# Fitting a helical minibinder to ribosomal protein uS17

How does a binder grip a surface crowded with positive charges that water already solvates well? This site on small ribosomal subunit protein uS17, from Carboxydothermus hydrogenoformans, mixes lysines and arginines with exposed nonpolar side chains across its strands and loops. An 87-residue minibinder lays two helices against it. All structures and outcomes here are predicted computationally, not measured by experiment.

Target sequence: MEKKKVQKIKIGRVVSDKMDKTVVVAVEELVSHPLYKKTIRRTKKFKAHDEHNACRTGDIVKIAETRPLSKEKRWRVVEIIERGKVLGEEENLETIEG

Starting binder: HRILNPRERRREIRFLRADIRFELRFLRLLRADMRQDIRMIIELFNEGDYNGSRAVRNIHFANVRQFRDVRAMLRLTRARLREVLAQ

Here is the predicted structure of the unmutated complex.
Amino acid sequence: MEKKKVQKIKIGRVVSDKMDKTVVVAVEELVSHPLYKKTIRRTKKFKAHDEHNACRTGDIVKIAETRPLSKEKRWRVVEIIERGKVLGEEENLETIEG
Amino acid sequence: HRILNPRERRREIRFLRADIRFELRFLRLLRADMRQDIRMIIELFNEGDYNGSRAVRNIHFANVRQFRDVRAMLRLTRARLREVLAQ
């Protein structure tokens, strides 16, 4: 039995969803300064496979590292943790129709 | 600025050098992030994903601000090291 490798997991926000079966996920990482408790933020972007085109921009997703599916796609979406706000939701009061 | 005793000075130099290494490493990581940002901005724009392109552009601006902040931090850390070495 080959050893099971723990897949790296990242949580981030979908910033692009228009490519077929591919999303771009922005992941923030906090890096602590060695001498001070100051944190420095970096934001990385990952292309992740979305087999069913289920993700939408704004969604919070969990992505896992996988075998390279293409030159730049080494991640896959494993869970949509939270749906982002749908931009058309500003009419939730229905004042125009009501 | 304070004159340090020999033990304090040696410890301060060690800490300042560690800070410089961290700051240099972080600048390298941010520069790689900023290069990826630019490639992705262009790619998303060419594919017609203008909202995605703009979102990555905003991330890029944040990375640029962080890069400038860390570079300023490095300059101050190096200046302090020079002061301590001159004691």

Each trial edits the incumbent, the best binder so far, and is compared with it.

## Trial 1

Q: Binder G52 grazes target V15 and S16, while binder I59 rests against target T43 and K45. What does G52L+I59N do?

A: The calculation strongly disfavors it and finds no reliable binding arrangement. Leucine may crowd the strand, or asparagine may sacrifice nonpolar contact, but the two effects cannot be separated. The starting design stays.

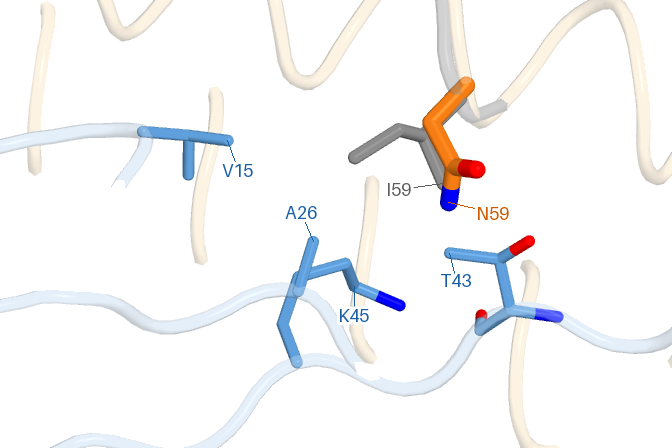
I59N overlaid on the earlier pose near target T43 and K45, with the old side chain gray, the new one orange and target residues blue. Dashes in these pictures mark polar contacts in a single prediction; the text counts only contacts that most of the models share.

## Trial 2

Q: On the binder's first helix, D19 touches target H33, and F22 touches target H33, P34 and I40. How does D19V+F22H fare?

A: The modelled interface improves greatly, and both edits carry forward. V19 meets target loop residues P34 and L35, while H22 makes no lasting contact. Binder E23 gains a hydrogen bond to target H33, and binder Q66 reaches target R41. Valine plausibly suits the nonpolar loop better than aspartate, though this trial isolates neither edit.

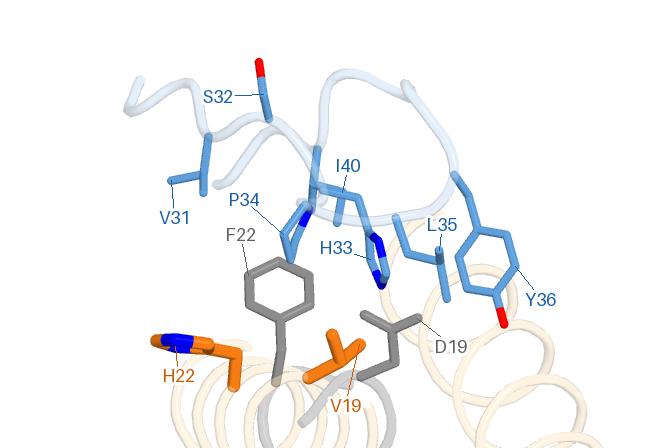
D19V+F22H beside target H33, P34, L35 and I40.

## Trial 3

Q: Binder Q36 hydrogen-bonds to target K45, including its backbone, and binder T77 hydrogen-bonds to target Y36. What follows from Q36L+T77G?

A: Predicted binding is far worse, so the incumbent stays. Neither new residue holds a contact, and several others vanish, although binder V56 reaches target K45. Leucine's inability to replace glutamine's hydrogen bonds may contribute, as may glycine's tendency to loosen a helix.

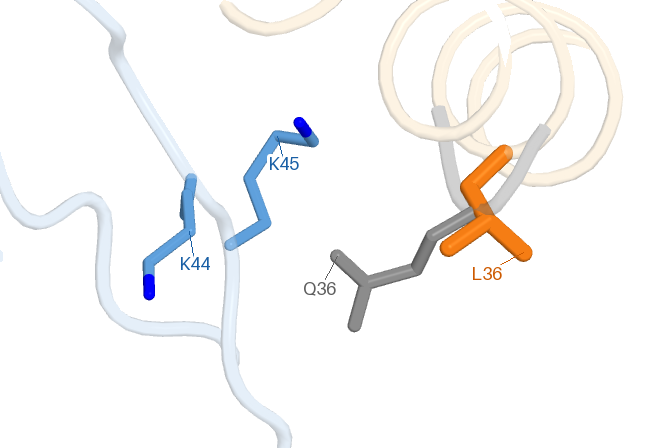
Q36L near target K44 and K45.

## Trial 4

Q: In the binder's loop, D49 hydrogen-bonds to target S16 and lies against target K18. What is the effect of D49A?

A: It is disfavored by the calculation and dropped. Alanine still touches K18, but its methyl group cannot accept a hydrogen bond from S16, which probably explains the loss.

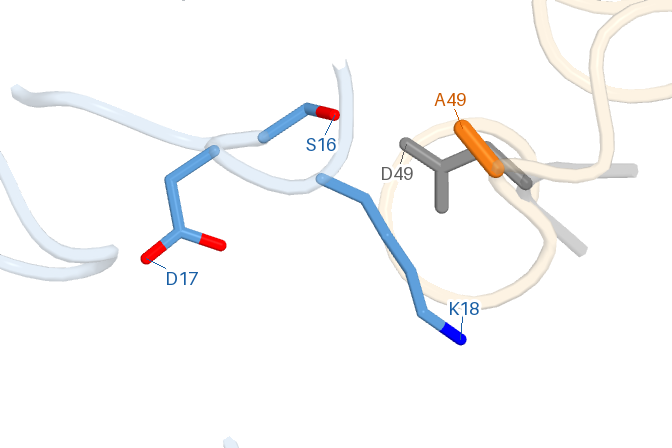
D49A beside target S16, D17 and K18.

## Trial 5

Q: Binder G52 skims target V15 and S16, and binder M73 contacts target H33, Y36 and K38. Where does G52A+M73L land?

A: Predicted binding is about the same, and the incumbent remains. A52 touches target S16, and L73 keeps target H33 and Y36 but loses K38. Binder L44 and L76 also lose contacts, so gains and losses may cancel.

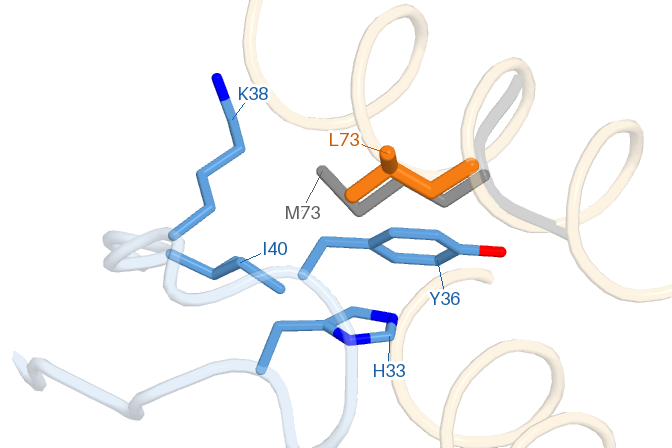
M73L among target H33, Y36, K38 and I40.

## Trial 6

Q: Binder D37, on the first helix, forms a salt bridge with target K45. What happens with D37Q?

A: The modelled interface deteriorates sharply, leaving the binder's placement uncertain, and the edit is dropped. Glutamine is polar but neutral, which suggests that this lysine needs a negative partner.

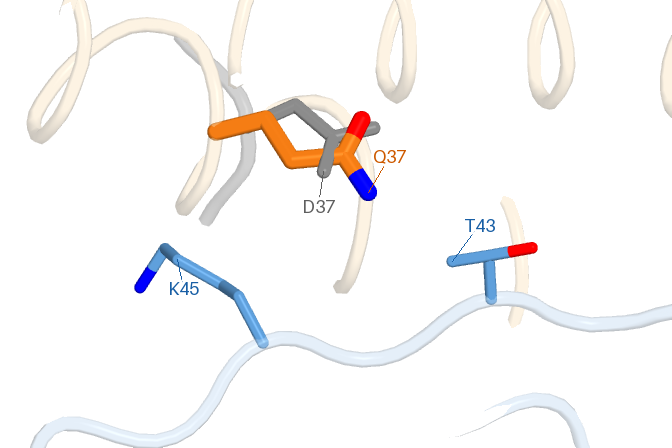
D37Q near target T43 and K45.

## Trial 7

Q: Binder Q36 and T77 hydrogen-bond to target K45 and Y36, respectively. How does Q36E+T77I compare?

A: It is predicted to bind far worse and is set aside. E36 only brushes target K45, and I77 has no stable contact. A new salt bridge from binder E23 to target K38 does not compensate. Despite its attractive charge, glutamate cannot donate a hydrogen bond to a backbone carbonyl as glutamine can, which may be part of the cost.

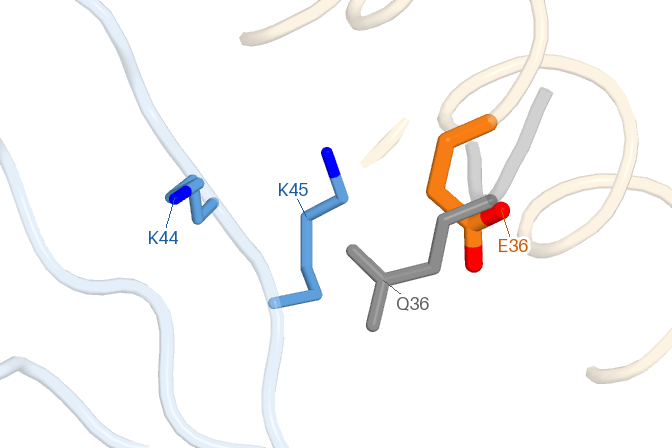
Q36E beside target K44 and K45.

## Trial 8

Q: Binder L29 leans on target R42, and binder I59 on target T43 and K45. What comes of L29Q+I59Q?

A: The pair is heavily disfavored by the calculation, and the incumbent stands. Both glutamines keep those partners and add hydrogen bonds, but target K45 loses a hydrogen bond from binder Q36 and its contact with binder M40. The new polar groups may disturb a better arrangement around that lysine.

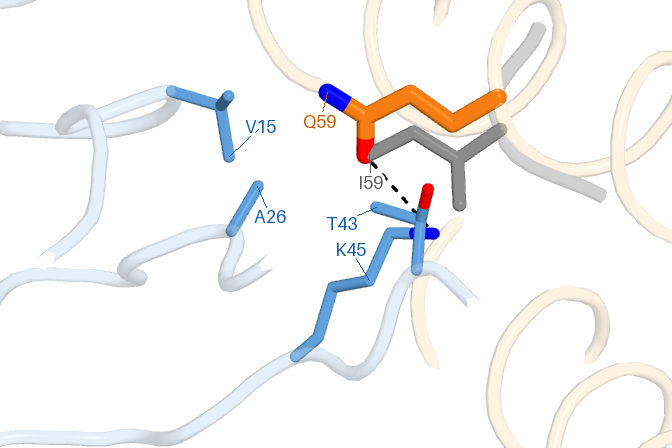
I59Q with target V15, A26, T43 and K45.

## Trial 9

Q: On the binder's second helix, D69 forms a salt bridge with target K38, and L76 touches target Y36. What does D69L+L76M bring?

A: This variant is predicted to bind better and becomes the incumbent. L69 lies along K38 and M76 keeps the tyrosine contact, while binder Q66 leaves target I40. Covering lysine's hydrocarbon stem may be worth more here than pairing its charge, though methionine could also supply the gain.

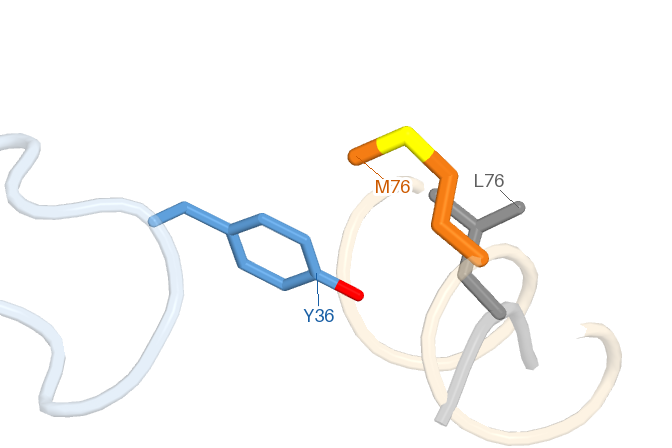
L76M beside target Y36.

## Trial 10

Q: Binder D33 and D37 form salt bridges with target R42 and K45, respectively. What results from D33Q+D37S?

A: Predicted binding falls steeply, no dependable complex emerges, and neither edit is kept. Removing both negative charges opposite this basic strand is the likely cause.

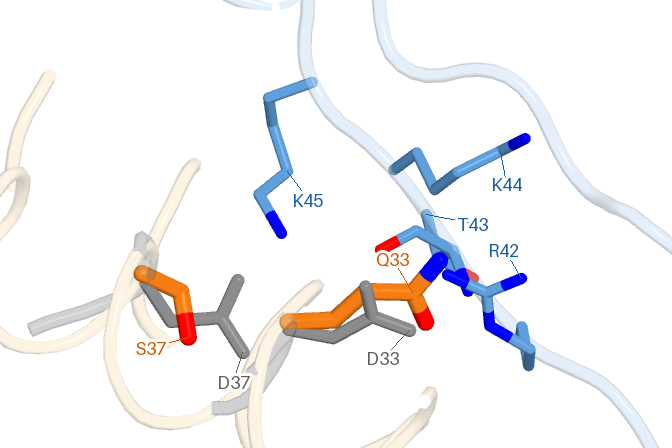
D33Q+D37S overlaid on the earlier pose, along target R42 through K45.

## Trial 11

Q: With binder D37 paired to target K45, how does D37K play out?

A: The calculation strongly disfavors it and cannot place the binder reliably, so D37 stays. Repulsion between the lysines is plausible, but the D37Q result suggests that losing aspartate is damaging enough.

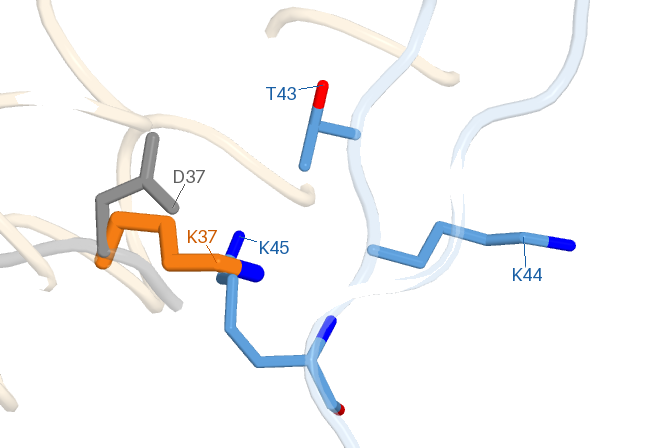
D37K overlaid on the earlier pose near target T43, K44 and K45.

## Trial 12

Q: Binder F15 contacts target L35, and binder F26 contacts target V31 and R42. What does F15R+F26Q change?

A: The modelled interface is rated about the same, and the incumbent holds. R15 scarcely reaches L35, Q26 touches target I40, and binder M73 loses target K38. These aromatic rings appear replaceable despite their contacts.

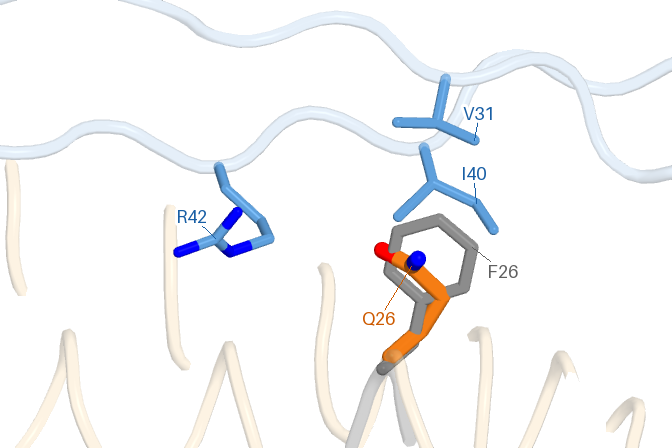
F26Q among target V31, I40 and R42.

## Trial 13

Q: Binder D33 pairs its charge with target R42. What does D33Q do alone?

A: Binding is predicted to be much worse, so aspartate stays. Glutamine touches target R42, T43 and K44, but the salt bridge is gone and binder Q36 loses contacts with target K45. Touching more residues apparently cannot replace this charge pair.

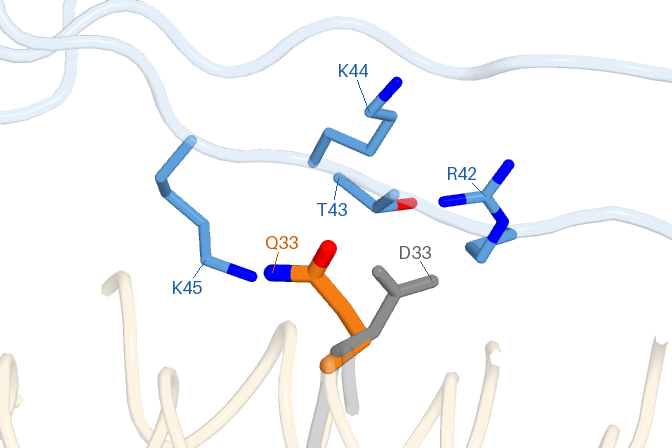
D33Q alongside target R42 through K45.

## Trial 14

Q: Binder H22 has no persistent partner on the target. How does H22F fare?

A: The modelled interface improves, and the edit is kept. F22 contacts target V31, P34 and I40, while binder F26 gains target R41 and binder M73 gains target I40. Phenylalanine probably fits this nonpolar patch better. Since this reverses F22H, it points to D19V as the source of the gain in trial 2.

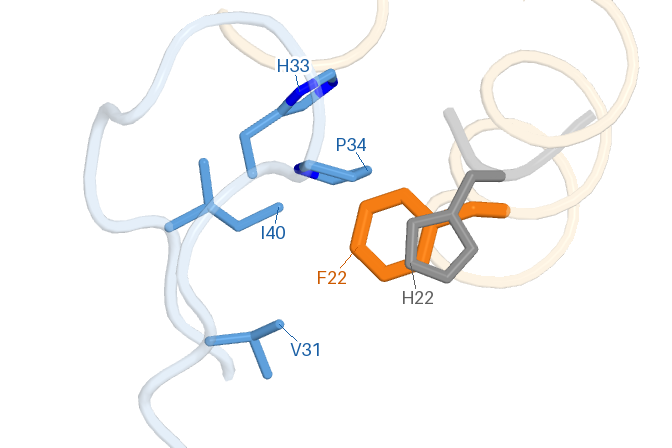
H22F with target V31, H33, P34 and I40.

## Trial 15

Q: Binder T77 hydrogen-bonds to target Y36. What is the outcome of T77V?

A: The calculation shows no clear preference, and threonine stays. The similarly sized valine trades hydrogen bonding for nonpolar contact with the tyrosine. This hints that losing binder Q36 drives the results of trials 3 and 7, although glycine and isoleucine at position 77 may carry their own costs.

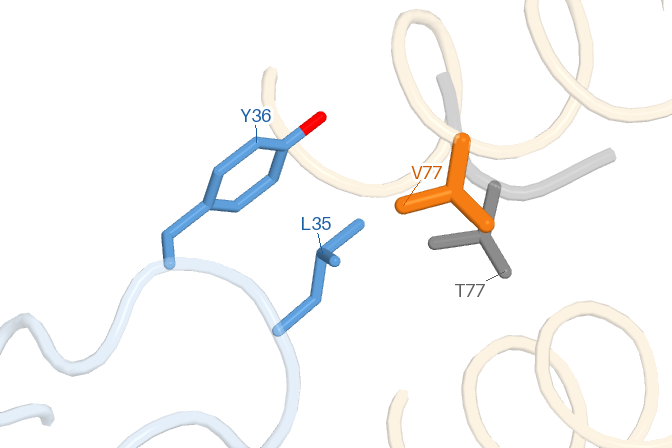
T77V beside target L35 and Y36.

## Trial 16

Q: Binder F22 sits against target V31, P34 and I40. What happens with F22W?

A: Predicted binding is essentially unchanged, so phenylalanine remains. Tryptophan keeps those partners and adds target H33, but binder F26 loses target R41 and binder M73 loses target I40. The larger ring may gain contact at its neighbors' expense.

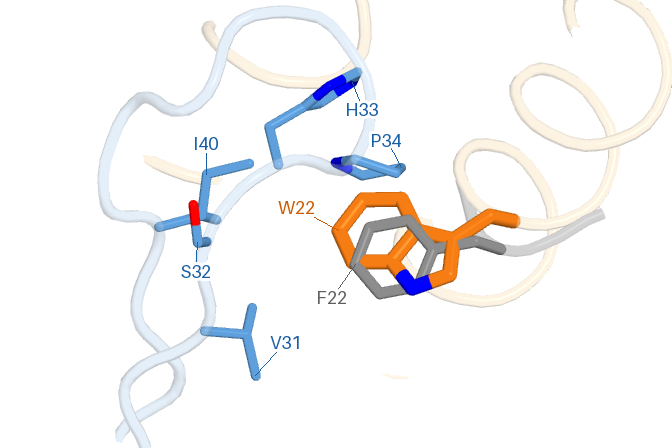
F22W among target V31, H33, P34 and I40.

## What this target wants

The best design overall comes from trial 14. It differs from the start by D19V+D69L+L76M and is predicted to bind far better, in a confidently modelled complex.

Final binder: HRILNPRERRREIRFLRAVIRFELRFLRLLRADMRQDIRMIIELFNEGDYNGSRAVRNIHFANVRQFRLVRAMLRMTRARLREVLAQ

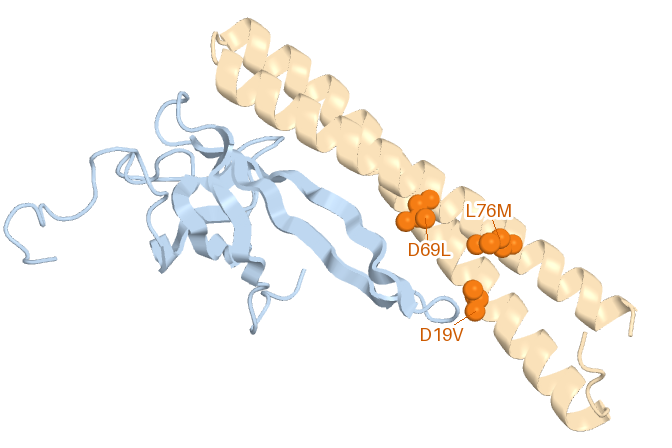
The whole final complex, with the target pale blue, the binder pale orange and side chains that differ from the start as orange spheres.

The predictions favor aspartates at binder positions 33 and 37, facing target R42 and K45, and at 49, facing target S16. They also favor a large aromatic side chain at binder position 22, over target V31, P34 and I40.

Paired edits give less direct support for glutamine at binder position 36 and nonpolar side chains at 19, 29, 59, 69 and 76. Binder positions 15, 26 and 73 tolerate the replacements tried, as do 52 with alanine and 77 with valine.

The calculation argues most clearly against neutralizing binder D33 or D37, or reversing the charge of D37. Extra contacts alone are a poor guide: the favored pattern is well-placed acids along the basic strand, with nonpolar cover around the target's P34–Y36 loop.